The target is an FrmR-family DNA-binding transcriptional regulator from Actinomycetota, with the sequence: MSTETPEAGHGYIQSKDAYLMRLRRIEGQARGLQRMVEEEKYCIDILTQVSAMTKALQAVALGLLEDHISHCVVDAAATGDRDQAEAKIAEASNAIARLVRS

The starting design is a 90-residue minibinder with the sequence: NDDEDYEEFDDDDIEELFEELEELEKMLNELKEEISPDLFSKLMKLVEKLYEELYEIRKSRDPQKFYMLKRAVRKFRQLIVILMDFYKNN

Folding the sequences together gives this model.
Amino acid sequence: MSTETPEAGHGYIQSKDAYLMRLRRIEGQARGLQRMVEEEKYCIDILTQVSAMTKALQAVALGLLEDHISHCVVDAAATGDRDQAEAKIAEASNAIARLVRS
Amino acid sequence: NDDEDYEEFDDDDIEELFEELEELEKMLNELKEEISPDLFSKLMKLVEKLYEELYEIRKSRDPQKFYMLKRAVRKFRQLIVILMDFYKNN
Repeated sequence: MSTETPEAGHGYIQSKDAYLMRLRRIEGQARGLQRMVEEEKYCIDILTQVSAMTKALQAVALGLLEDHISHCVVDAAATGDRDQAEAKIAEASNAIARLVRS
Repeated sequence: NDDEDYEEFDDDDIEELFEELEELEKMLNELKEEISPDLFSKLMKLVEKLYEELYEIRKSRDPQKFYMLKRAVRKFRQLIVILMDFYKNN
């Protein structure tokens, strides 16, 4: 509810298109890395690109995890069932743990 | 639109995040008798992992890791709030 959306009908359709756009940018970065290796570029420049790609992928992963957590929140609030609510919270907890693993 | 802005942080920012974790741990302990032992154990393990990462950031000063850790703590707070709302302090 806090996001500025133009009355979106399905909550996750916008997220799909945004994820695909971000992944396409990352795909371009990977192709750039292939060229750098092929051209035998200085390794520190390659490592810099790897770091940028890693950060971009981590942002996608965080978004996916946040969408998953939001889904769990909606399900937990709607169920009224204690066991189902706790199961959704456990799922979300595992997702957060994955995010902070280096 | 380059991803150049990881928010800069200082010792105050790190301390605030430690304080937030302490608050969340306290709230989780208040839920100990309300939630299943398995869930409590899982959430406490997450608290310990978040502390470990925050301690490492004190040394490394890695802005990317700090940014991600802040988001993780914020999401963890959401989980704790949901549990508090579900079980309500009455």

The site is a largely helical face of the target, running from Lys55 to its C-terminal end. Nonpolar target residues, including Leu62, Ile69, Ile89, Ile96 and Val100, lie among charged ones such as Glu66, Arg82 and Glu86. The binder meets this face mainly with its second and third helices. Every structure and every effect on binding described here is computed, not measured. Each design is made from, and compared with, the best one so far, called the parent.

## Binder positions 53 and 68

Mutating Glu53 to Asp and Met68 to Leu gives a much lower predicted affinity. The shorter Asp53 only grazes target Val100, against which the glutamate rested, and Leu68 trades target Gln58 and Leu99 for Leu62. Both replacements have less reach, which may matter, but their effects cannot be separated.

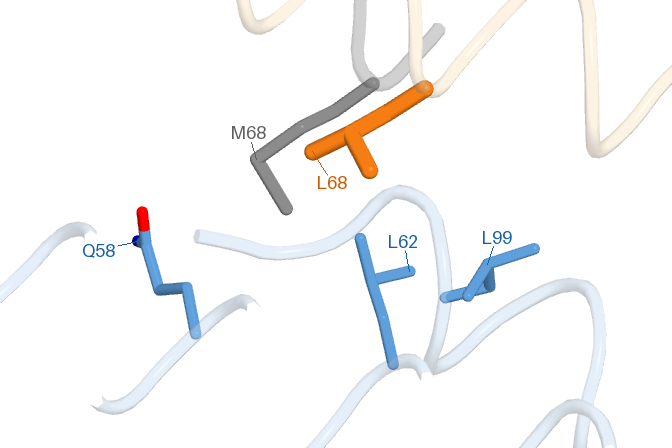
Met68 to Leu near target Gln58, Leu62 and Leu99, with the old side chain gray, the new one orange and target residues blue. Here and below, any dashes link polar atoms that lie close in one sampled model; only those that persist from model to model count as bonds in the text.

## Binder position 83

With Leu83 changed to Lys, predicted affinity is far lower. The leucine lies against target Ile89, whereas the mutant yields no reliable model of the complex. A charge is probably poorly tolerated against this nonpolar side chain, though there are no new contacts to inspect.

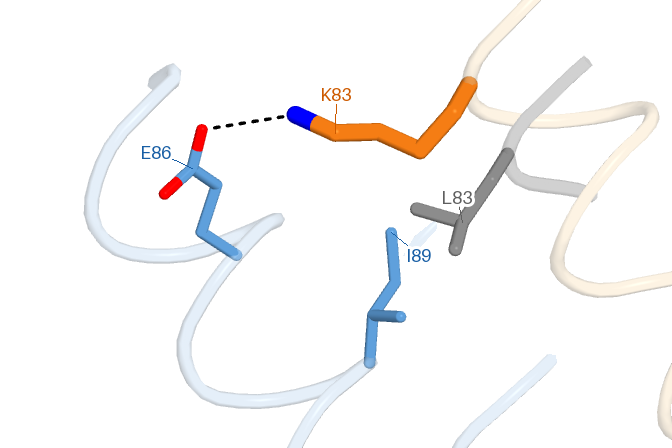
Leu83 to Lys, with target Glu86 and Ile89.

## Binder position 39

Predicted affinity is lower when Leu39 becomes Met. Both side chains touch target Glu86, Ile89 and Ala90, so the contacts do not explain the loss. Branched leucine may simply fit this spot better than the more flexible methionine.

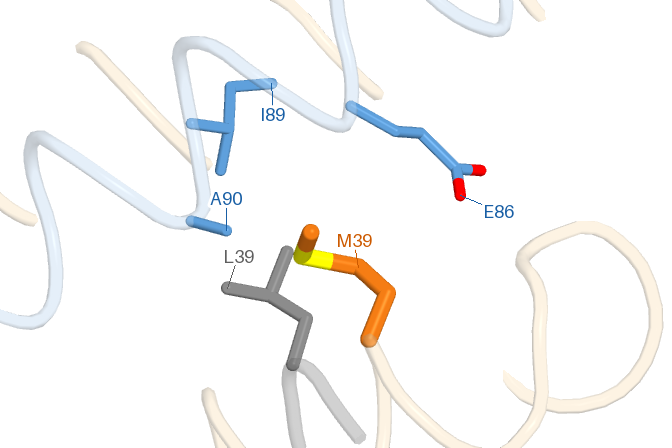
Leu39 to Met, with target Glu86, Ile89 and Ala90.

## Binder position 49

The mutation of Lys49 to Leu raises predicted affinity, and this design becomes the parent. The leucine keeps the lysine's contacts with target Val100 and Arg101 and adds Ala97. It plausibly covers this small nonpolar patch better, while removing a positive charge from beside the target's arginine.

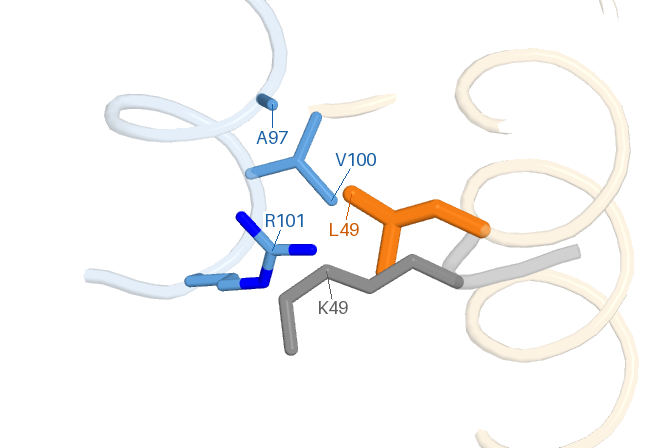
Lys49 to Leu, with target Ala97, Val100 and Arg101.

## Binder positions 36 and 39

A design combining Ser36 to Thr with Leu39 to Lys has lower predicted affinity. Ser36 hydrogen-bonds to target Glu86 through both backbone and side chain, while Thr36 makes no lasting contact. Lys39 forms a salt bridge with Glu86 but gives up leucine's packing against target Ile89 and Ala90. The new charge pair apparently fails to repay the combined losses.

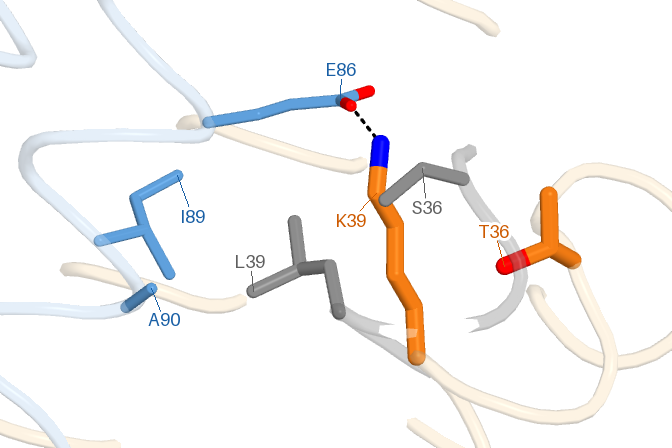
Leu39 to Lys and Ser36 to Thr, with target Glu86, Ile89 and Ala90.

## Binder positions 82 and 83

Changing Ile82 to Met and Leu83 to Trp lowers predicted affinity sharply. Ile82 touches target Val73, Ala76, Ala77 and Ile89, of which methionine retains only Val73. Trp83 stays against target Ile89 and reaches Ala85, and binder Leu49, well along the interface, loses target Val100. The bulky ring may shift the binder, although either mutation could be responsible.

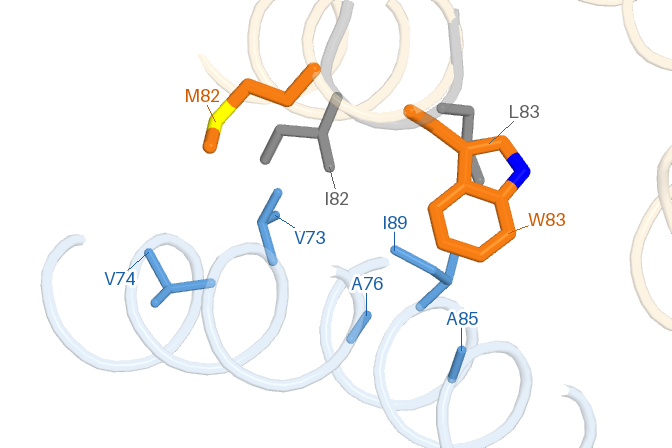
Ile82 to Met and Leu83 to Trp near target Val73, Ala85 and Ile89, with the old binder laid onto the new pose.

## Binder positions 71 and 82

Arg71 to Leu, together with Ile82 to Lys, leaves predicted affinity lower than the parent's. Leu71 touches target Leu62 but cannot keep the arginine's salt bridge to target Glu66. Lys82, like the methionine before it, holds only target Val73. A compact, branched side chain may suit position 82, though the lost salt bridge could equally explain the result.

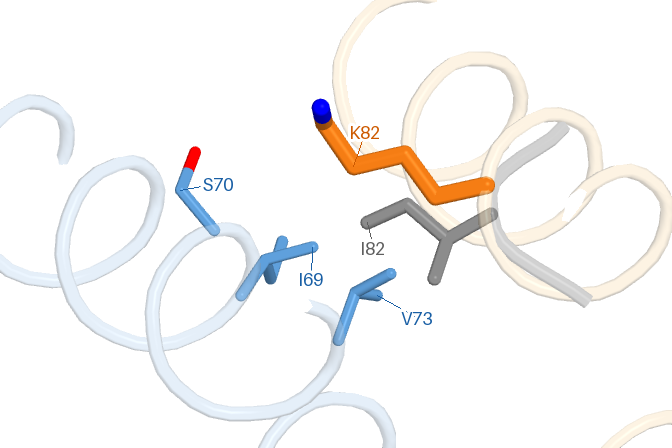
Ile82 to Lys near target Ile69, Ser70 and Val73, with the old binder laid onto the new pose.

## Binder position 68

Replacing Met68 with Lys leaves predicted affinity essentially unchanged, so the parent stays. Lysine preserves the contact with target Leu99, loses Val100 and hydrogen-bonds to the backbone of target Ser102. Binder Lys65 meanwhile loses its hydrogen bond to the backbone of target Val100, and the gains and losses seem to cancel.

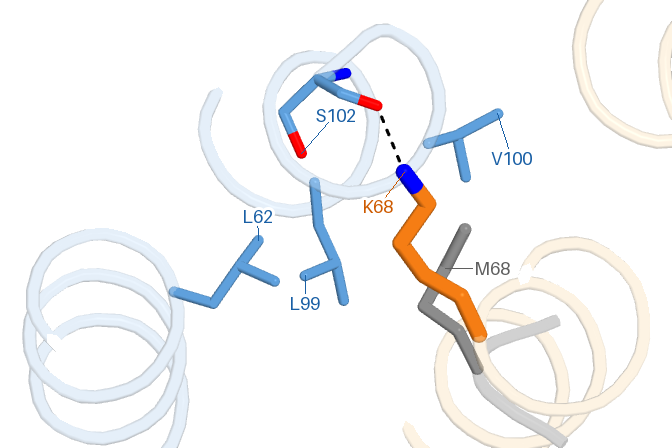
Met68 to Lys, with target Leu62, Leu99, Val100 and Ser102.

## Binder position 75

Predicted affinity is higher after Lys75 is mutated to Met, and the mutation is carried forward. The lysine lies against target Ile69 and Ile96 and hydrogen-bonds to Ser70. Methionine forgoes that bond, keeps both isoleucines and adds target Leu65 and Glu66. An uncharged chain of similar length probably suits these mostly nonpolar surroundings, where burying a charge is costly.

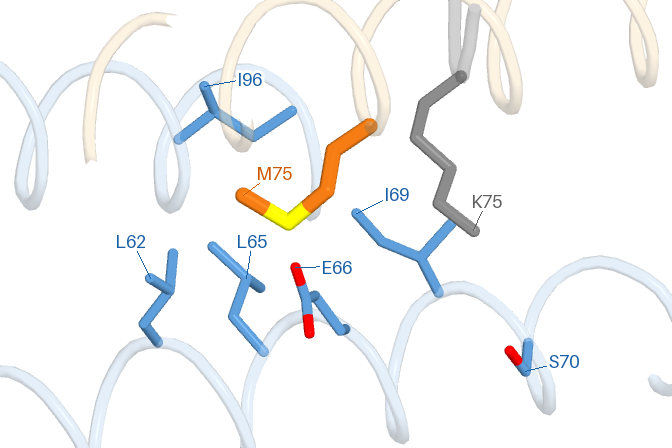
Lys75 to Met, with target Leu65, Glu66, Ile69, Ser70 and Ile96.

## Binder position 34

Glu34 to Lys makes no appreciable difference to predicted affinity and is not kept. The backbone hydrogen bond from Glu34 to target Arg82 gives way to a glancing contact with target Glu86. Since even a charge reversal is tolerated, this position in the first helix seems peripheral.

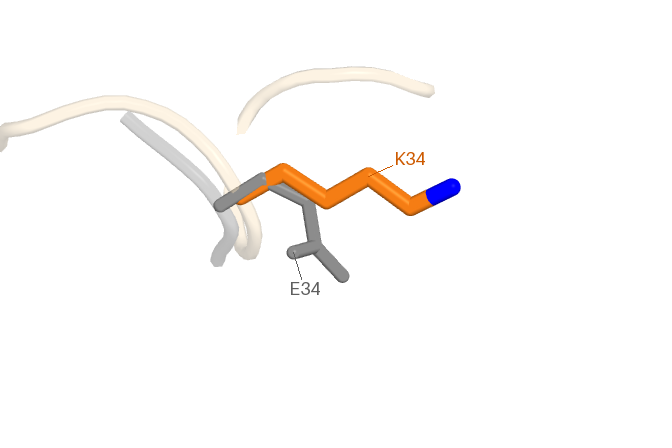
Glu34 to Lys, with no target residue close enough to be drawn.

## Binder position 87

When Tyr87 becomes Asn, predicted affinity is about the same, and the parent is retained. The tyrosine rests against target Arg82 and hydrogen-bonds to both it and Glu86. Asparagine keeps only a hydrogen bond to Arg82, suggesting that the ring and the bond to Glu86 add little.

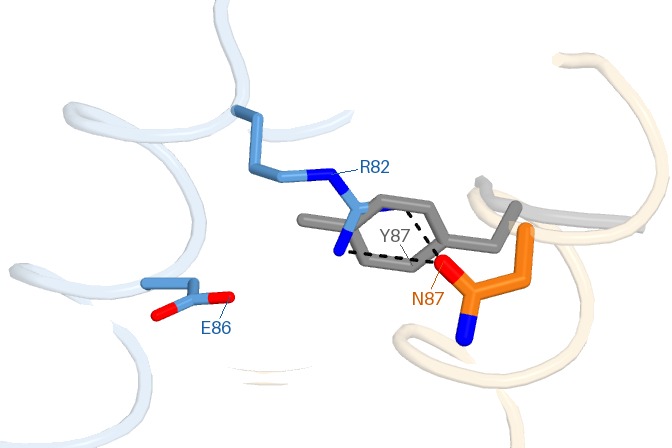
Tyr87 to Asn, with target Arg82 and Glu86.

## Binder positions 75 and 79

Pairing Met75 to Phe with Leu79 to Asn gives a far lower predicted affinity. Phe75 touches the same target residues as the methionine. Leu79, however, is seated among target Ile69, Ile89, Ala92 and Ser93, whereas Asn79 only brushes its neighbors. A polar amide in this largely nonpolar pocket is a likely cause, though the phenylalanine may contribute.

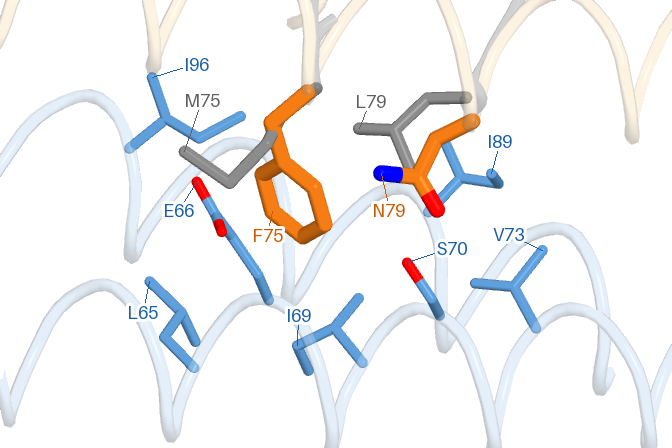
Met75 to Phe and Leu79 to Asn, with target Leu65, Ile69, Ile89 and Ile96.

## Binder position 3

Mutating Asp3 to Glu has no clear effect on predicted affinity, so the aspartate remains. It has no persistent partner on the target, and the longer glutamate merely skims target Gln29 and Ala52. Little change is expected from a conservative swap outside the main interface.

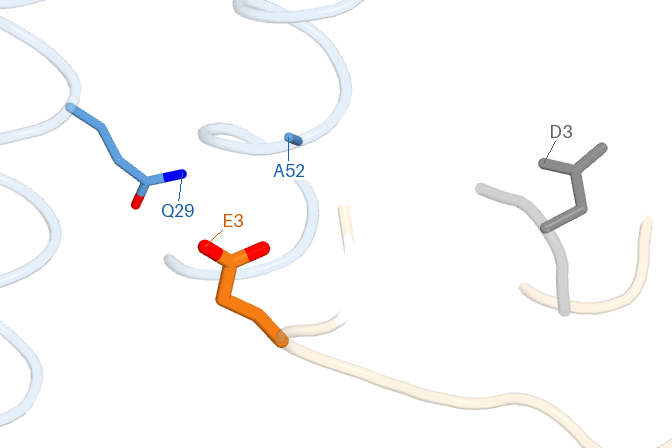
Asp3 to Glu near target Gln29 and Ala52, with the old binder laid onto the new pose.

## Binder positions 2 and 79

The combination of Asp2 to Tyr and Leu79 to Asn has lower predicted affinity. Neither residue at position 2 engages the target consistently. Asn79 keeps target Ile89 but loses Ile69, Ala92 and Ser93, and binder Met75 slips from target Leu65. This again points to the loss of Leu79, although asparagine is not tested alone.

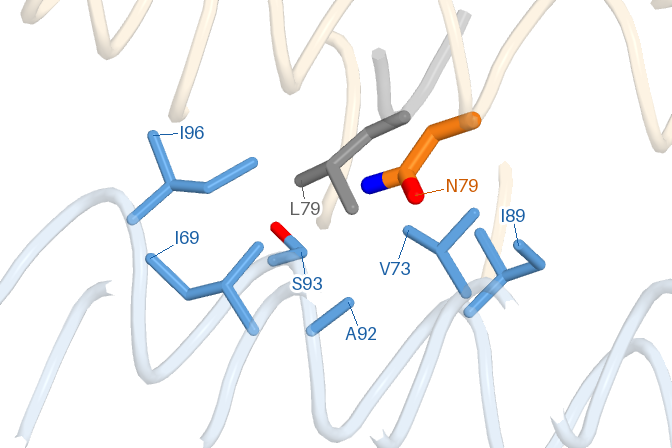
Leu79 to Asn, with target Ile69, Ile89, Ala92 and Ser93.

## Binder position 79

Leu79 to Phe, on its own, makes predicted affinity much lower. Despite its size, the phenylalanine retains only target Ile89 from the leucine's contacts. Taken with the asparagine designs, this suggests that the pocket needs both a nonpolar side chain and one of leucine's shape.

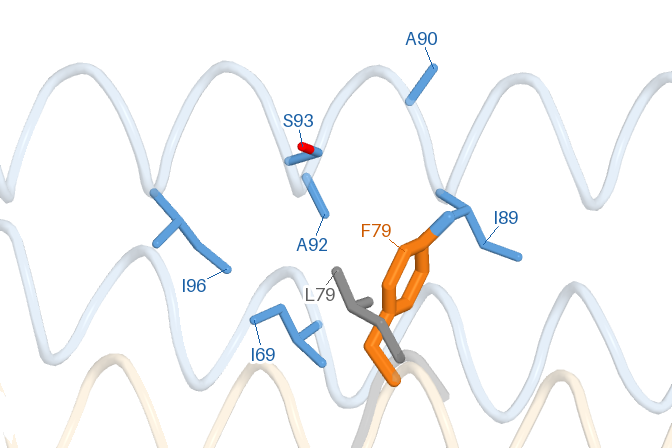
Leu79 to Phe, with target Ile69, Ile89, Ala92 and Ser93.

## Binder positions 39 and 49

Predicted affinity falls steeply when Leu39 and Leu49 both become Phe. Each ring touches the same target residues as the leucine it replaces, so these contacts offer no explanation. Binder Ser36 and Lys65 lose hydrogen bonds to target Glu86 and Val100, respectively, hinting that one or both rings disturb the fit.

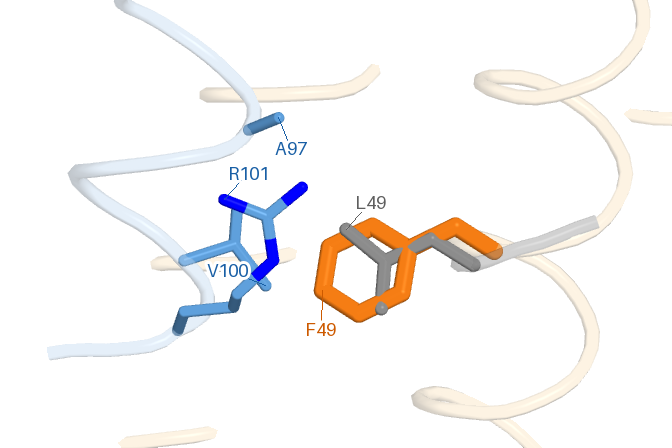
Leu49 to Phe, with target Ala97, Val100 and Arg101.

## Binder positions 64 and 72

With Gln64 mutated to Tyr and Ala72 to Leu, predicted affinity is higher, and both mutations pass into the new parent. Gln64 simply lies against target Lys55, while tyrosine contacts Lys55 and Gln58 and hydrogen-bonds to the backbone of the former and to the latter. Ala72 scarcely reaches target Ile96 and Val100, whereas leucine settles against both and against Leu62 and Leu99, apparently filling a nonpolar gap. Either mutation, or both, could account for the gain.

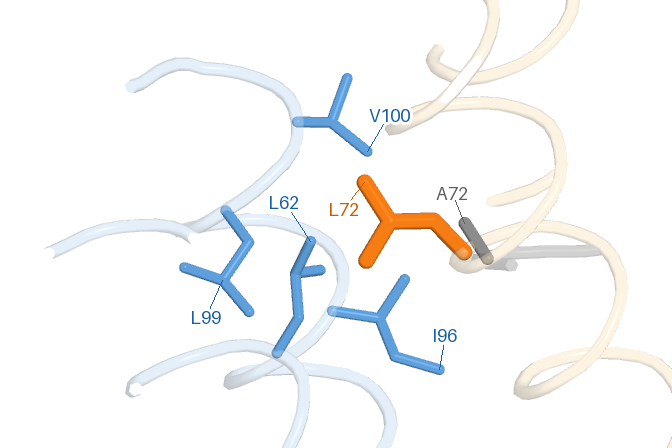
Ala72 to Leu, with target Leu62, Ile96, Leu99 and Val100.

## Binder position 68

In this parent, Met68 to Lys leaves predicted affinity roughly level and is not adopted. Methionine now touches target Gln58 and Leu62. Lysine keeps Leu62 and hydrogen-bonds to the backbone of target Leu99 and Ser102. The position seems to accept a long, flexible side chain whether or not it is charged.

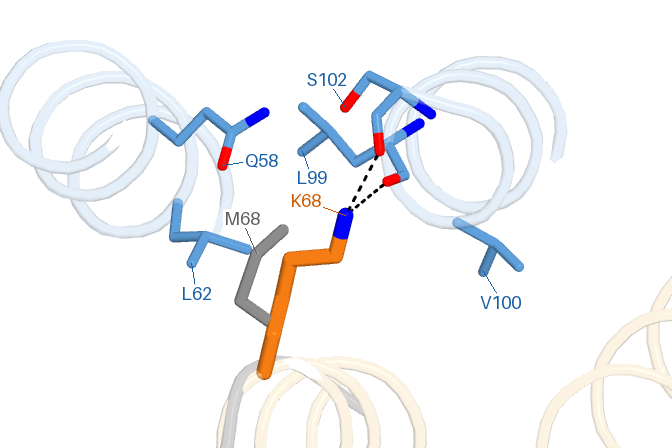
Met68 to Lys, with target Gln58, Leu62, Leu99 and Ser102.

## Binder position 60

The Ser60 to Thr design matches the parent closely in predicted affinity and does not replace it. Neither side chain makes sustained contact with the target. Binder Lys65 gains a hydrogen bond to the backbone of target Ser102, with no evident benefit.

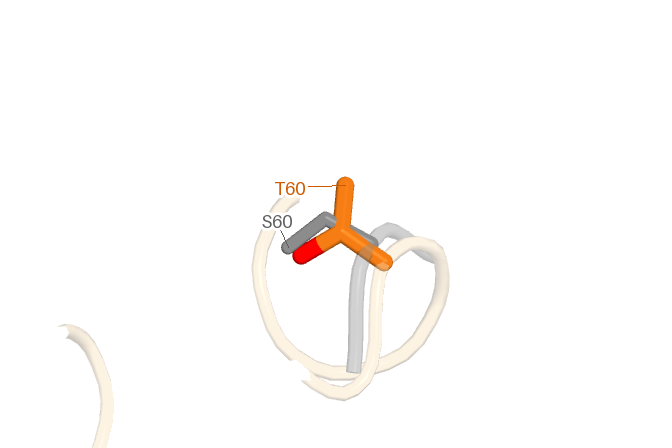
Ser60 to Thr, with no target residue close enough to be drawn.

## The resulting design and its interface

The best design carries Lys49 to Leu, Gln64 to Tyr, Ala72 to Leu and Lys75 to Met. Its predicted affinity is far higher than the starting design's, and its interface is modelled with confidence.

Its sequence is: NDDEDYEEFDDDDIEELFEELEELEKMLNELKEEISPDLFSKLMKLVELLYEELYEIRKSRDPYKFYMLKRLVRMFRQLIVILMDFYKNN

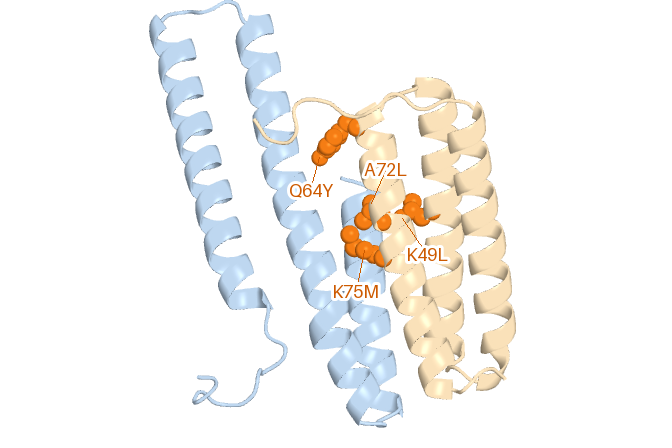
The final complex, with the target pale blue, the binder pale orange and side chains that differ from the start as orange spheres.

The predictions favor medium-sized aliphatic side chains along the target's nonpolar stripe. Binder Leu39, Leu79 and Leu83 surround target Ile89, and every design that replaces one of them fares worse, with Ile82 probably supporting this cluster. Further along, Met75 covers target Leu65, Ile69 and Ile96, and Leu49 covers Ala97 and Val100, each improving on a lysine. Leu72, against target Leu62 and Leu99, is favored as a pair with Tyr64, which hydrogen-bonds to target Lys55 and Gln58.

Around this core, it seems prudent to keep binder Ser36 bonded to target Glu86, Arg71 paired with target Glu66 and Glu53 against target Val100, although none is tested alone. Binder positions 3, 34, 60 and 87 tolerate the substitutions tried, and position 68 takes either methionine or lysine. The predictions argue against charged or polar side chains in the core, and against aromatic rings in place of its leucines, even where the rings reach the same target residues.